Our target is cytidine deaminase from Spiroplasma, an enzyme that converts cytidine to uridine. The site spans a helix near its N-terminus, a neighbouring strand and part of a second helix.

Here is the target: MKKEIIFEKLKLLLKNAYVPYSKFPVSCIVFLKDGTEVRGVNVENAAFPSGICAERVALPQVFAMGYNKNDIESLAIMTSSKGFGSPCGMCRQFMSELFDKNVDIEMFNIDKYLGKFTIDDFLPYQFSSKELK

And here is our starting binder, a 122-residue nanobody: QVQLQESGGGLVQAGGSLRLSCAASGRSFSDLLVGWFRQAPGKEREFVAAVFVETGATYNADSVKGRFTISRDNAKNTVSLQMNSLKPEDTAVYYCAAERVFALTSKGWEYWGQGTQVTVSS

Backbone model:
């Protein structure tokens, strides 16, 4: 799949996020090894702990559809940042349960493709999230 | 639920032009990413061009940039591929394919037409 097509899909999905508090939509697509795409956007809540990130919307659906974690090939994430927006600590922990080091995490911001990462890049690279934000 | 019907294929001399058309029926046209693929005998199917019907955004394979133009017509629920400066290596069966963009999940290029033959002679 061309990065440009993935970018456009992610950008269209951002419009569906429910983000009245932060105004910071995020979208993602989980790519399964059989070519299936499973999509998510973040949904905020006034009671902040009740909000759910895009990754946590998409990933549980993989299991509900009858797949398992070994069926996951990659994840693409777009944030509405103009810089490098990375998954929050809760989303990193959630992904770390499901992703081995072979799962590609492709990051996009509102303007462009930022690169390919693994879960190890987000967890062992634990310089403060303040340095990324 | 989405049916695709190609037309416009045929025989053309090198340097000539053809216009392929893909009529989409069934579910909402605006929900589609519509593309063209081609397959020469003994070769793998390759991506040619695609258009997001909702926005009109288009993407072309490098091998056809500058020669092929994909477009949409929302009134007729069709996607067209204008092929100019045709070369013998463009000879292939051309397939229209589609994917739903706003569906919760997708199998990728889920819907396919039957294909239309394009033959470019020297």
């Amino acid at each position: 799949m061309k990065k440009e097509i993935i970018f456009e899909k992610l950008k269209l999905l951002l419009k569906n996020a429910y983000v009245p508090y932060s105004k910071f939509p995020v979208s993602c697509i989980v790519f399964l090894k059989d070519g299936t795409e499973v999509r998510g956007v973040n949904v905020e809540n006034a009671a902040f702990p009740s909000g759910i990130c895009a990754e946590r919307v998409a990933l549980p659906q993989v299991f509900a559809m009858g797949y398992n974690k070994n069926d996951i090939e990659s994840l693409a994430i777009m944030t509405s940042s103009k810089g490098f927006g990375s998954p929050c600590g809760m989303c990193r922990q959630f992904m770390s349960e499901l992703f081995d080091k072979n799962v590609d995490i492709e990051m996009f911001n509102i303007d462009k493709y930022l690169g390919k990462f693994t879960i190890d890049d987000f967890l062992p690279y634990q310089f403060s999230s303040k340095e990324l934000k | 639920q989405v049916q695709l019907q190609e037309s416009g294929g045929g025989l053309v001399q090198a340097g000539g032009s053809l216009r392929l058309s893909c009529a989409a029926s069934g579910r909402s046209f605006s929900d589609l990413l519509v593309g063209w693929f081609r397959q020469a005998p003994g070769k793998e199917r390759e991506f040619v061009a695609a258009v997001f019907v909702e926005t009109g955004a288009t993407y072309n394979a490098d091998s056809v940039k500058g020669r092929f133009t994909i477009s949409r017509d929302n009134a007729k629920n069709t996607v067209s591929l204008q092929m100019n400066s045709l070369k013998p290596e463009d000879t292939a069966v051309y397939y229209c394919a589609a994917e739903r963009v706003f569906a919760l999940t997708s199998k990728g290029w889920e819907y396919w037409g039957q294909g239309t033959q394009v033959t470019v002679s020297s």

Every structure and binding outcome here is a prediction, with no experimental measurement behind it. Numbering runs sequentially along each chain, without an antibody scheme.

At the outset, the binder's CDR2 lies against the first helix, while CDR3 follows the strand at target Glu37 to Arg39. Each mutant is built on, and compared with, the best design so far, which we call the template.

We begin in CDR3 with E99R, and predicted binding deteriorates sharply. The binder's Glu99 forms salt bridges with target Lys9 and Arg39, despite sitting near target Glu37. Arginine would face those two positive partners with another positive charge, which may be why the mutant cannot be reliably placed.

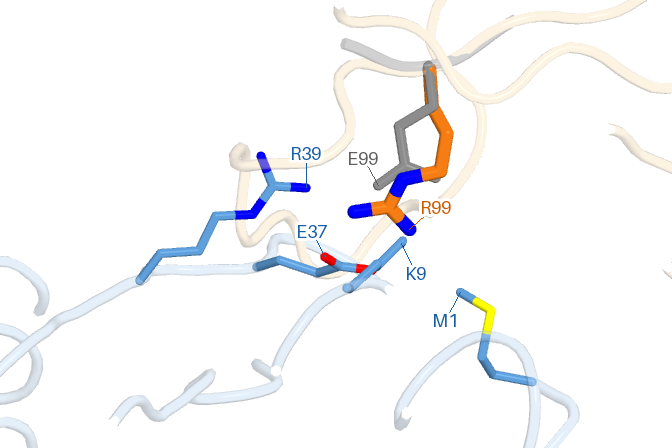
E99R is laid onto the template's pose near target Lys9, Glu37 and Arg39, with the old side chain gray, the new one orange and target residues blue. Each close-up shows one of several predicted models, with close polar atoms joined by dashes; only those that persist from model to model count as bonds in the text.

The thing to know about F52Y/E99L is that it greatly weakens the modelled interaction. Phe52, in CDR2, rests against target Ile5, Glu8, Lys9 and Leu12. Tyrosine adds a hydroxyl there, while leucine at 99 cannot form salt bridges. No trustworthy pose emerges, and either mutation could be responsible.

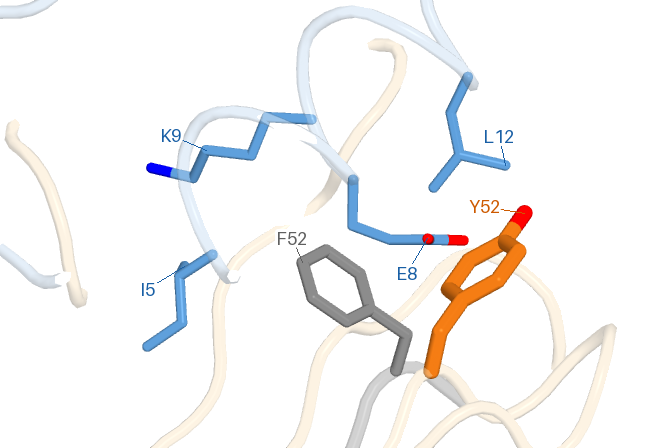
F52Y is shown with target Ile5, Glu8, Lys9 and Leu12.

Grafting S106N onto the template loosens its predicted grip. Ser106, in CDR3, pairs its backbone with that of target Glu37. Asparagine could in principle do likewise, but the mutant's placement is uncertain, so the cause stays open.

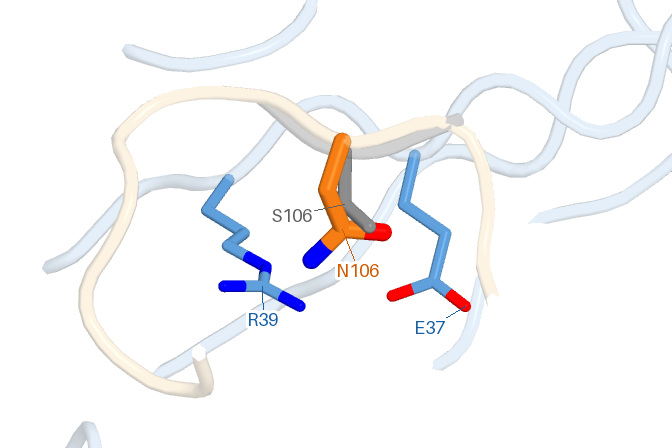
S106N appears beside target Glu37 and Arg39.

The T105I mutant is predicted to engage the target more strongly than the template does. Both side chains at this CDR3 position touch target Val38 and Met65, but isoleucine is wholly nonpolar and probably suits that greasy patch better. The binder's Lys107 also settles against target Thr36. We carry T105I forward.

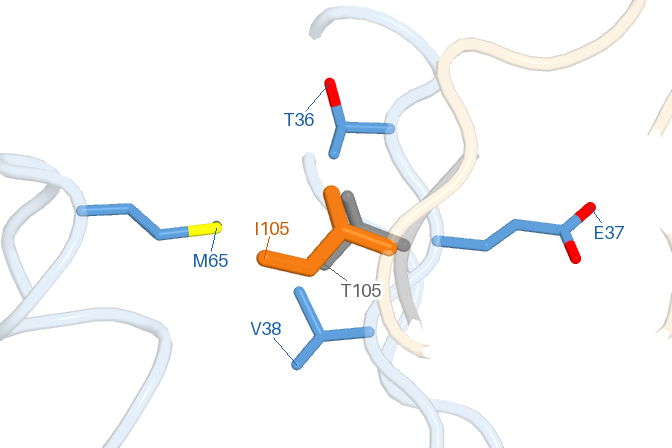
T105I is shown with target Thr36, Glu37, Val38 and Met65.

It would seem that F102L/A103D leaves computed affinity higher. In CDR3, Leu102 reaches target Leu13 as well as the Leu12 that phenylalanine touched, and Asp103 keeps the backbone hydrogen bond to target Arg39. The binder's Ser106 gains a bond to that arginine, while its Val101 leaves Leu12. We cannot divide the credit, and both mutations join the template.

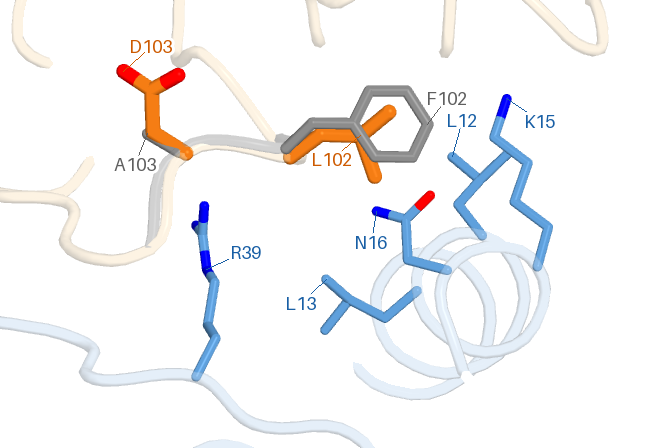
F102L/A103D appears with target Leu12, Leu13 and Arg39.

After F52R/Y59R, predicted binding deteriorates badly. Both CDR2 rings lie on the first helix, where the binder's Tyr59 contacts target Glu4 and Ile5 and bonds to the Glu4 backbone. Arginines might look attractive near glutamates, but they may cover the helix poorly, and no dependable pose is found.

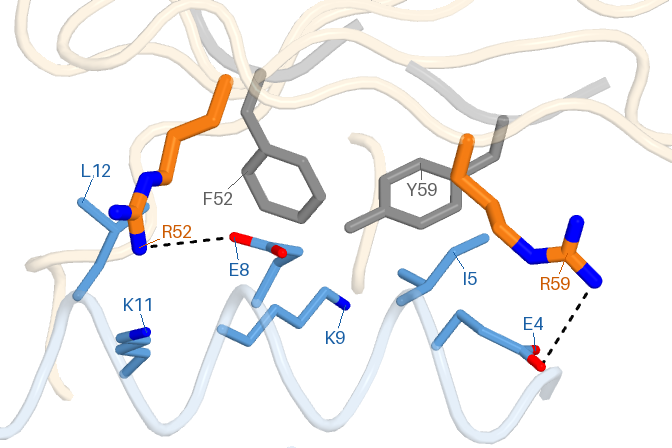
F52R/Y59R is shown along target Glu4, Ile5, Glu8, Lys9 and Leu12.

The thing about D103E is that it leaves the modelled interaction much the same. Either residue bonds to target Arg39 through its backbone, so the extra side-chain length plausibly matters little. We keep Asp103.

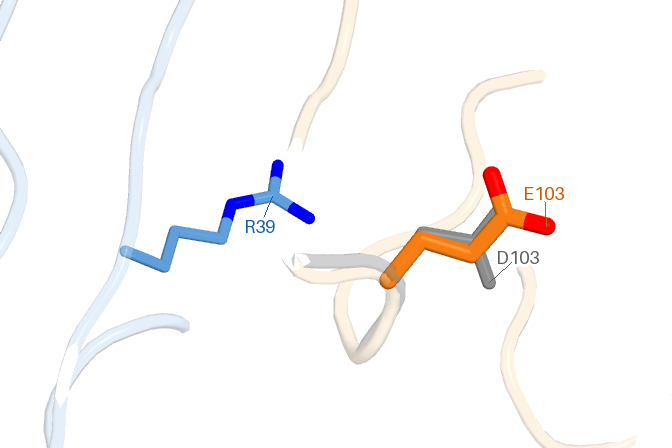
D103E appears beside target Arg39.

Grafting L102Y/L104T onto the template improves its predicted grip. Tyr102 retains the contacts with target Leu12 and Leu13. Thr104 keeps the backbone pairing with target Arg39 but gives up leucine's contact with target Gln61, and the binder's Val101 shifts from target Lys9 to Leu12. These contacts do not clearly explain the gain. The pair becomes part of the template.

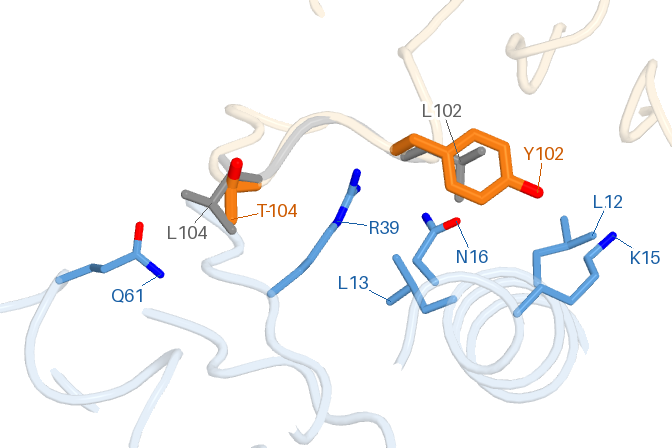
L102Y/L104T is shown with target Leu12, Leu13, Arg39 and Gln61.

The Y59H mutant is expected to bind about as strongly as the template. Histidine covers target Glu4 and Ile5 as tyrosine does, suggesting that a smaller ring can serve. The binder's Phe47 picks up target Ile5, while its Tyr102 loses target Leu13. Tyr59 stays.

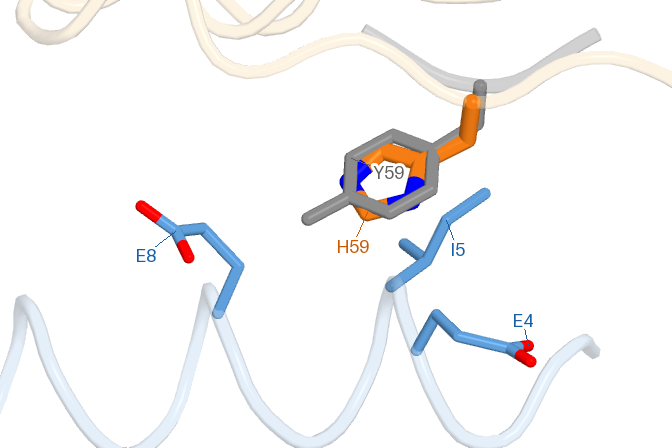
Y59H appears with target Glu4, Ile5 and Glu8.

It would seem that T104I leaves predicted affinity about where it was. The backbone pairing with target Arg39 survives, and the threonine hydroxyl appears dispensable. The template keeps Thr104.

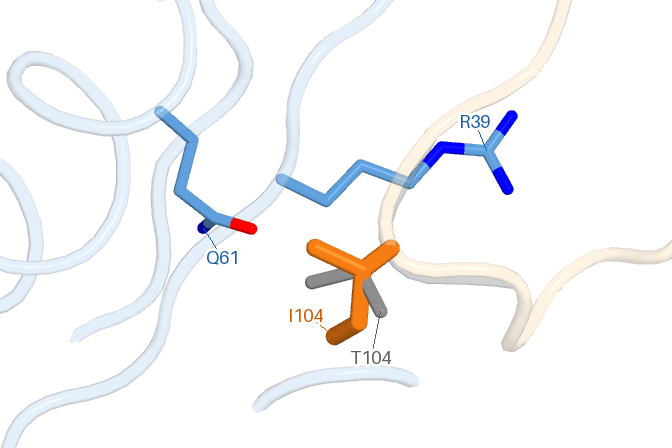
T104I is shown with target Arg39 and Gln61.

With Y102I/T104D, computed binding deteriorates steeply. Ile102 loses the ring's hold on target Leu12 and Leu13 and only grazes Asn16 and Arg39, while the binder's Val101 also leaves Leu12. Asp104 preserves the backbone pairing. Lost helix packing is a likely cause, though the new charge may contribute.

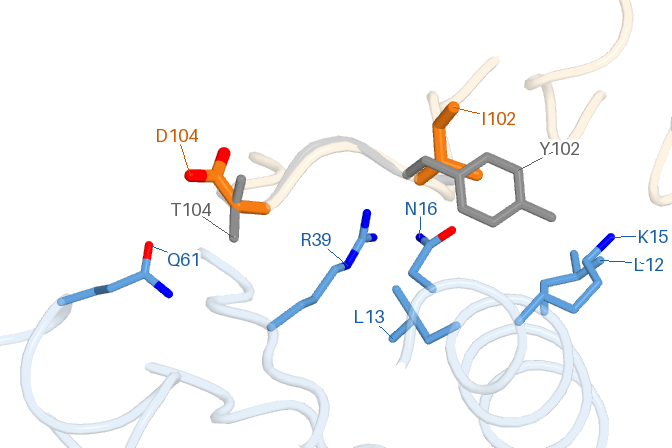
Y102I/T104D appears with target Leu12, Leu13, Asn16 and Arg39.

What to know about Y59L/T104F is that it weakens the predicted interaction. Leu59 still meets target Glu4 and Ile5, and Phe104 keeps its backbone bond while adding packing against target Arg39 and Gln61. The contacts do not explain this loss, a reminder that touching more need not help.

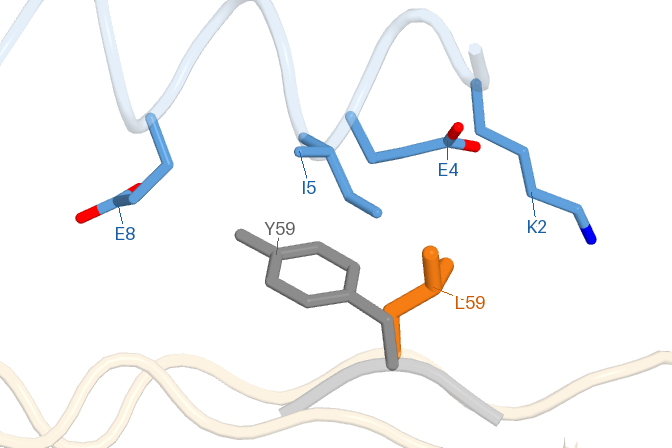
Y59L is shown near target Glu4, Ile5 and Glu8.

Putting F52S into the template loosens its modelled grip. Serine touches and hydrogen-bonds to target Glu8 but abandons Ile5, Lys9 and Leu12. The binder's Tyr59 also gains a bond to Glu8, and its Phe47 reaches Ile5, yet these apparently cannot make up for the ring.

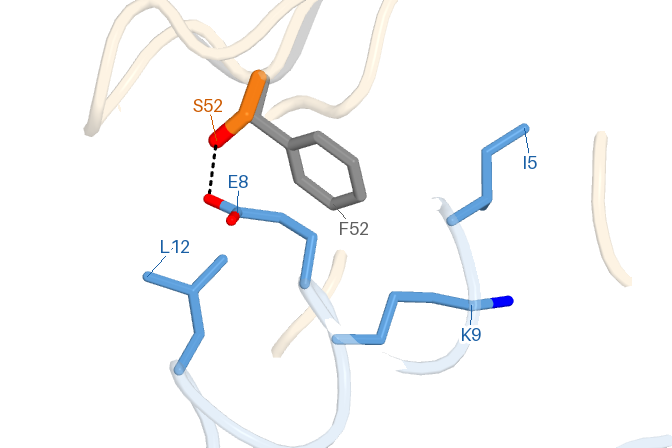
F52S appears with target Ile5, Glu8, Lys9 and Leu12.

The F52R/D103S mutant is predicted to engage far less strongly than the template, and its position on the target is unresolved. Serine could still offer the backbone bond to target Arg39, so suspicion falls on replacing the helix-covering ring with a charge, although that mutation is not tested alone.

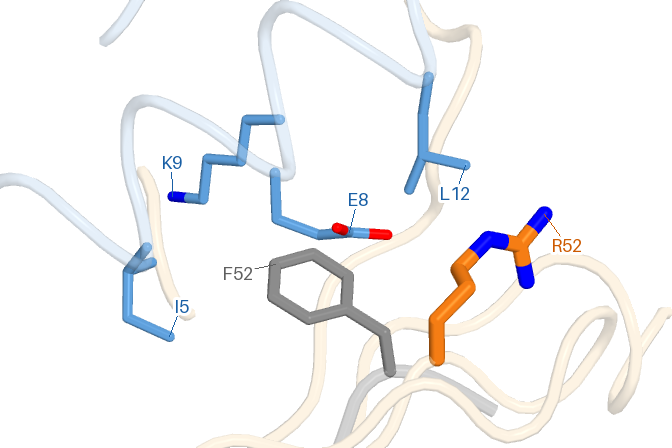
F52R is shown among target Ile5, Glu8, Lys9 and Leu12.

It would seem that Y59M/Y102F leaves computed affinity lower. Met59 still touches target Glu4 and Ile5, and Phe102 still touches target Leu12 and Leu13. The binder's Glu54 and Thr55 move onto Leu12, and Thr55 loses its hydrogen bond to target Glu8. Either the ring at 59 or the hydroxyl at 102 could matter.

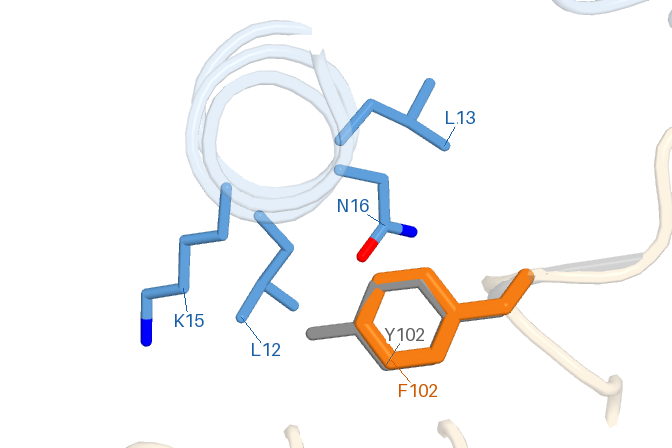
Y102F appears with target Leu12, Leu13, Lys15 and Asn16.

After T55D, predicted binding remains comparable. This CDR2 mutation trades a hydrogen bond to target Glu8 for a negative charge beside it. We might expect a penalty, and the contacts do not tell us why none appears. We keep Thr55.

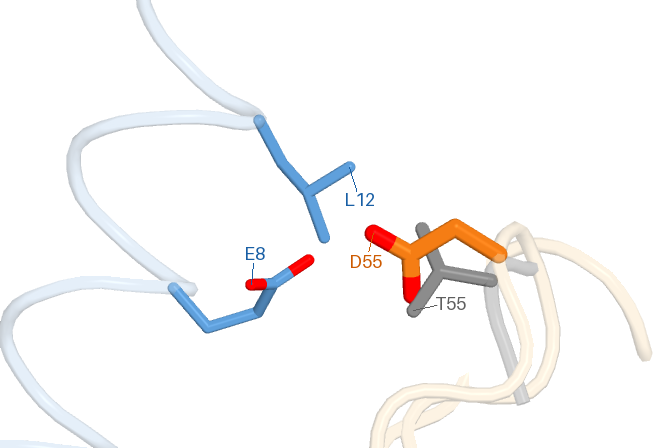
T55D is shown beside target Glu8 and Leu12.

The thing to know about Y102V/K107N is that it severely weakens the modelled interaction. Val102 loses target Leu12 and merely brushes Leu13, Asn16 and Arg39. Further along CDR3, Asn107 bonds to target Thr36, which lysine hardly reached. The likelier culprit is valine, too short to replace the ring.

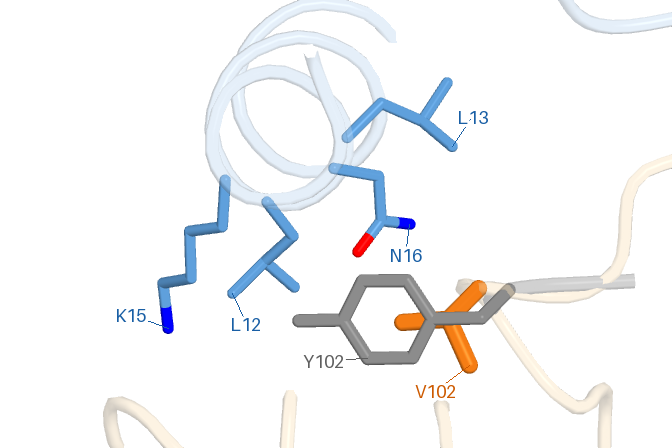
Y102V appears with target Leu12, Leu13, Lys15 and Asn16.

Grafting F52L onto the template greatly loosens its predicted grip. Leucine holds target Glu8 and Leu12 but loses Ile5 and Lys9, and the binder's Thr55 loses its bond to Glu8. New helix contacts from binder Glu54, Val101 and Tyr102 do not compensate. Being hydrophobic seems insufficient here, though the contacts leave unclear why leucine fares worse than serine.

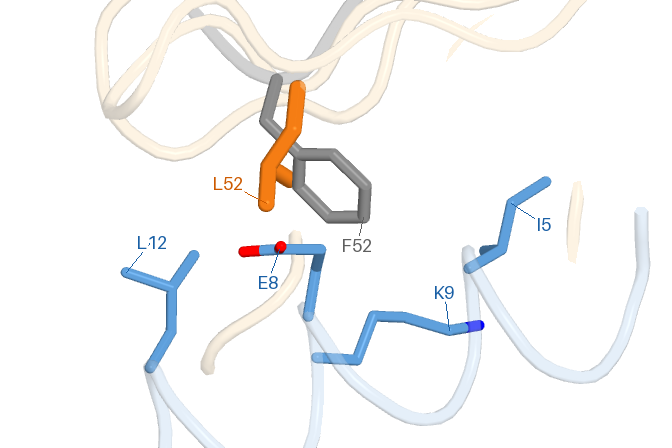
F52L is shown with target Ile5, Glu8, Lys9 and Leu12.

Our best design therefore carries F102Y/A103D/L104T/T105I, all in CDR3. It has a confidently modelled interface and is predicted to bind far better than the starting nanobody.

Here is its sequence: QVQLQESGGGLVQAGGSLRLSCAASGRSFSDLLVGWFRQAPGKEREFVAAVFVETGATYNADSVKGRFTISRDNAKNTVSLQMNSLKPEDTAVYYCAAERVYDTISKGWEYWGQGTQVTVSS

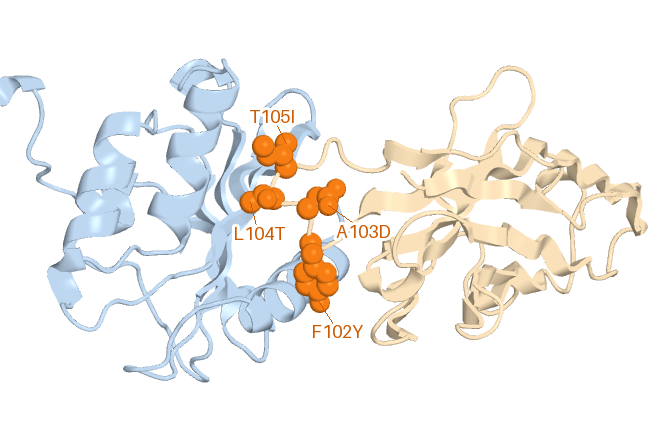
The whole final complex has the target in pale blue and the binder in pale orange, with side chains that differ from the start as orange spheres.

So what does this target want? On its first helix, the predictions favor broad aromatic cover: the binder's Phe52 across target Ile5 to Leu12, tyrosine or histidine at 59, and Tyr102 over target Leu12 and Leu13. Along the strand, they favor CDR3 backbone bonds to target Glu37 and Arg39, with the binder's Glu99 bridging target Lys9 and Arg39. In that loop, 103 accepts either acidic residue, 104 accepts threonine or isoleucine, and 105 does better with nonpolar isoleucine against target Met65.

The predictions argue against shrinking Phe52, reversing the charge at 99, or putting asparagine at 106. More tentatively, since the evidence comes from paired mutations, they also discourage arginine at 52, non-aromatic residues at 59 and beta-branched side chains at 102.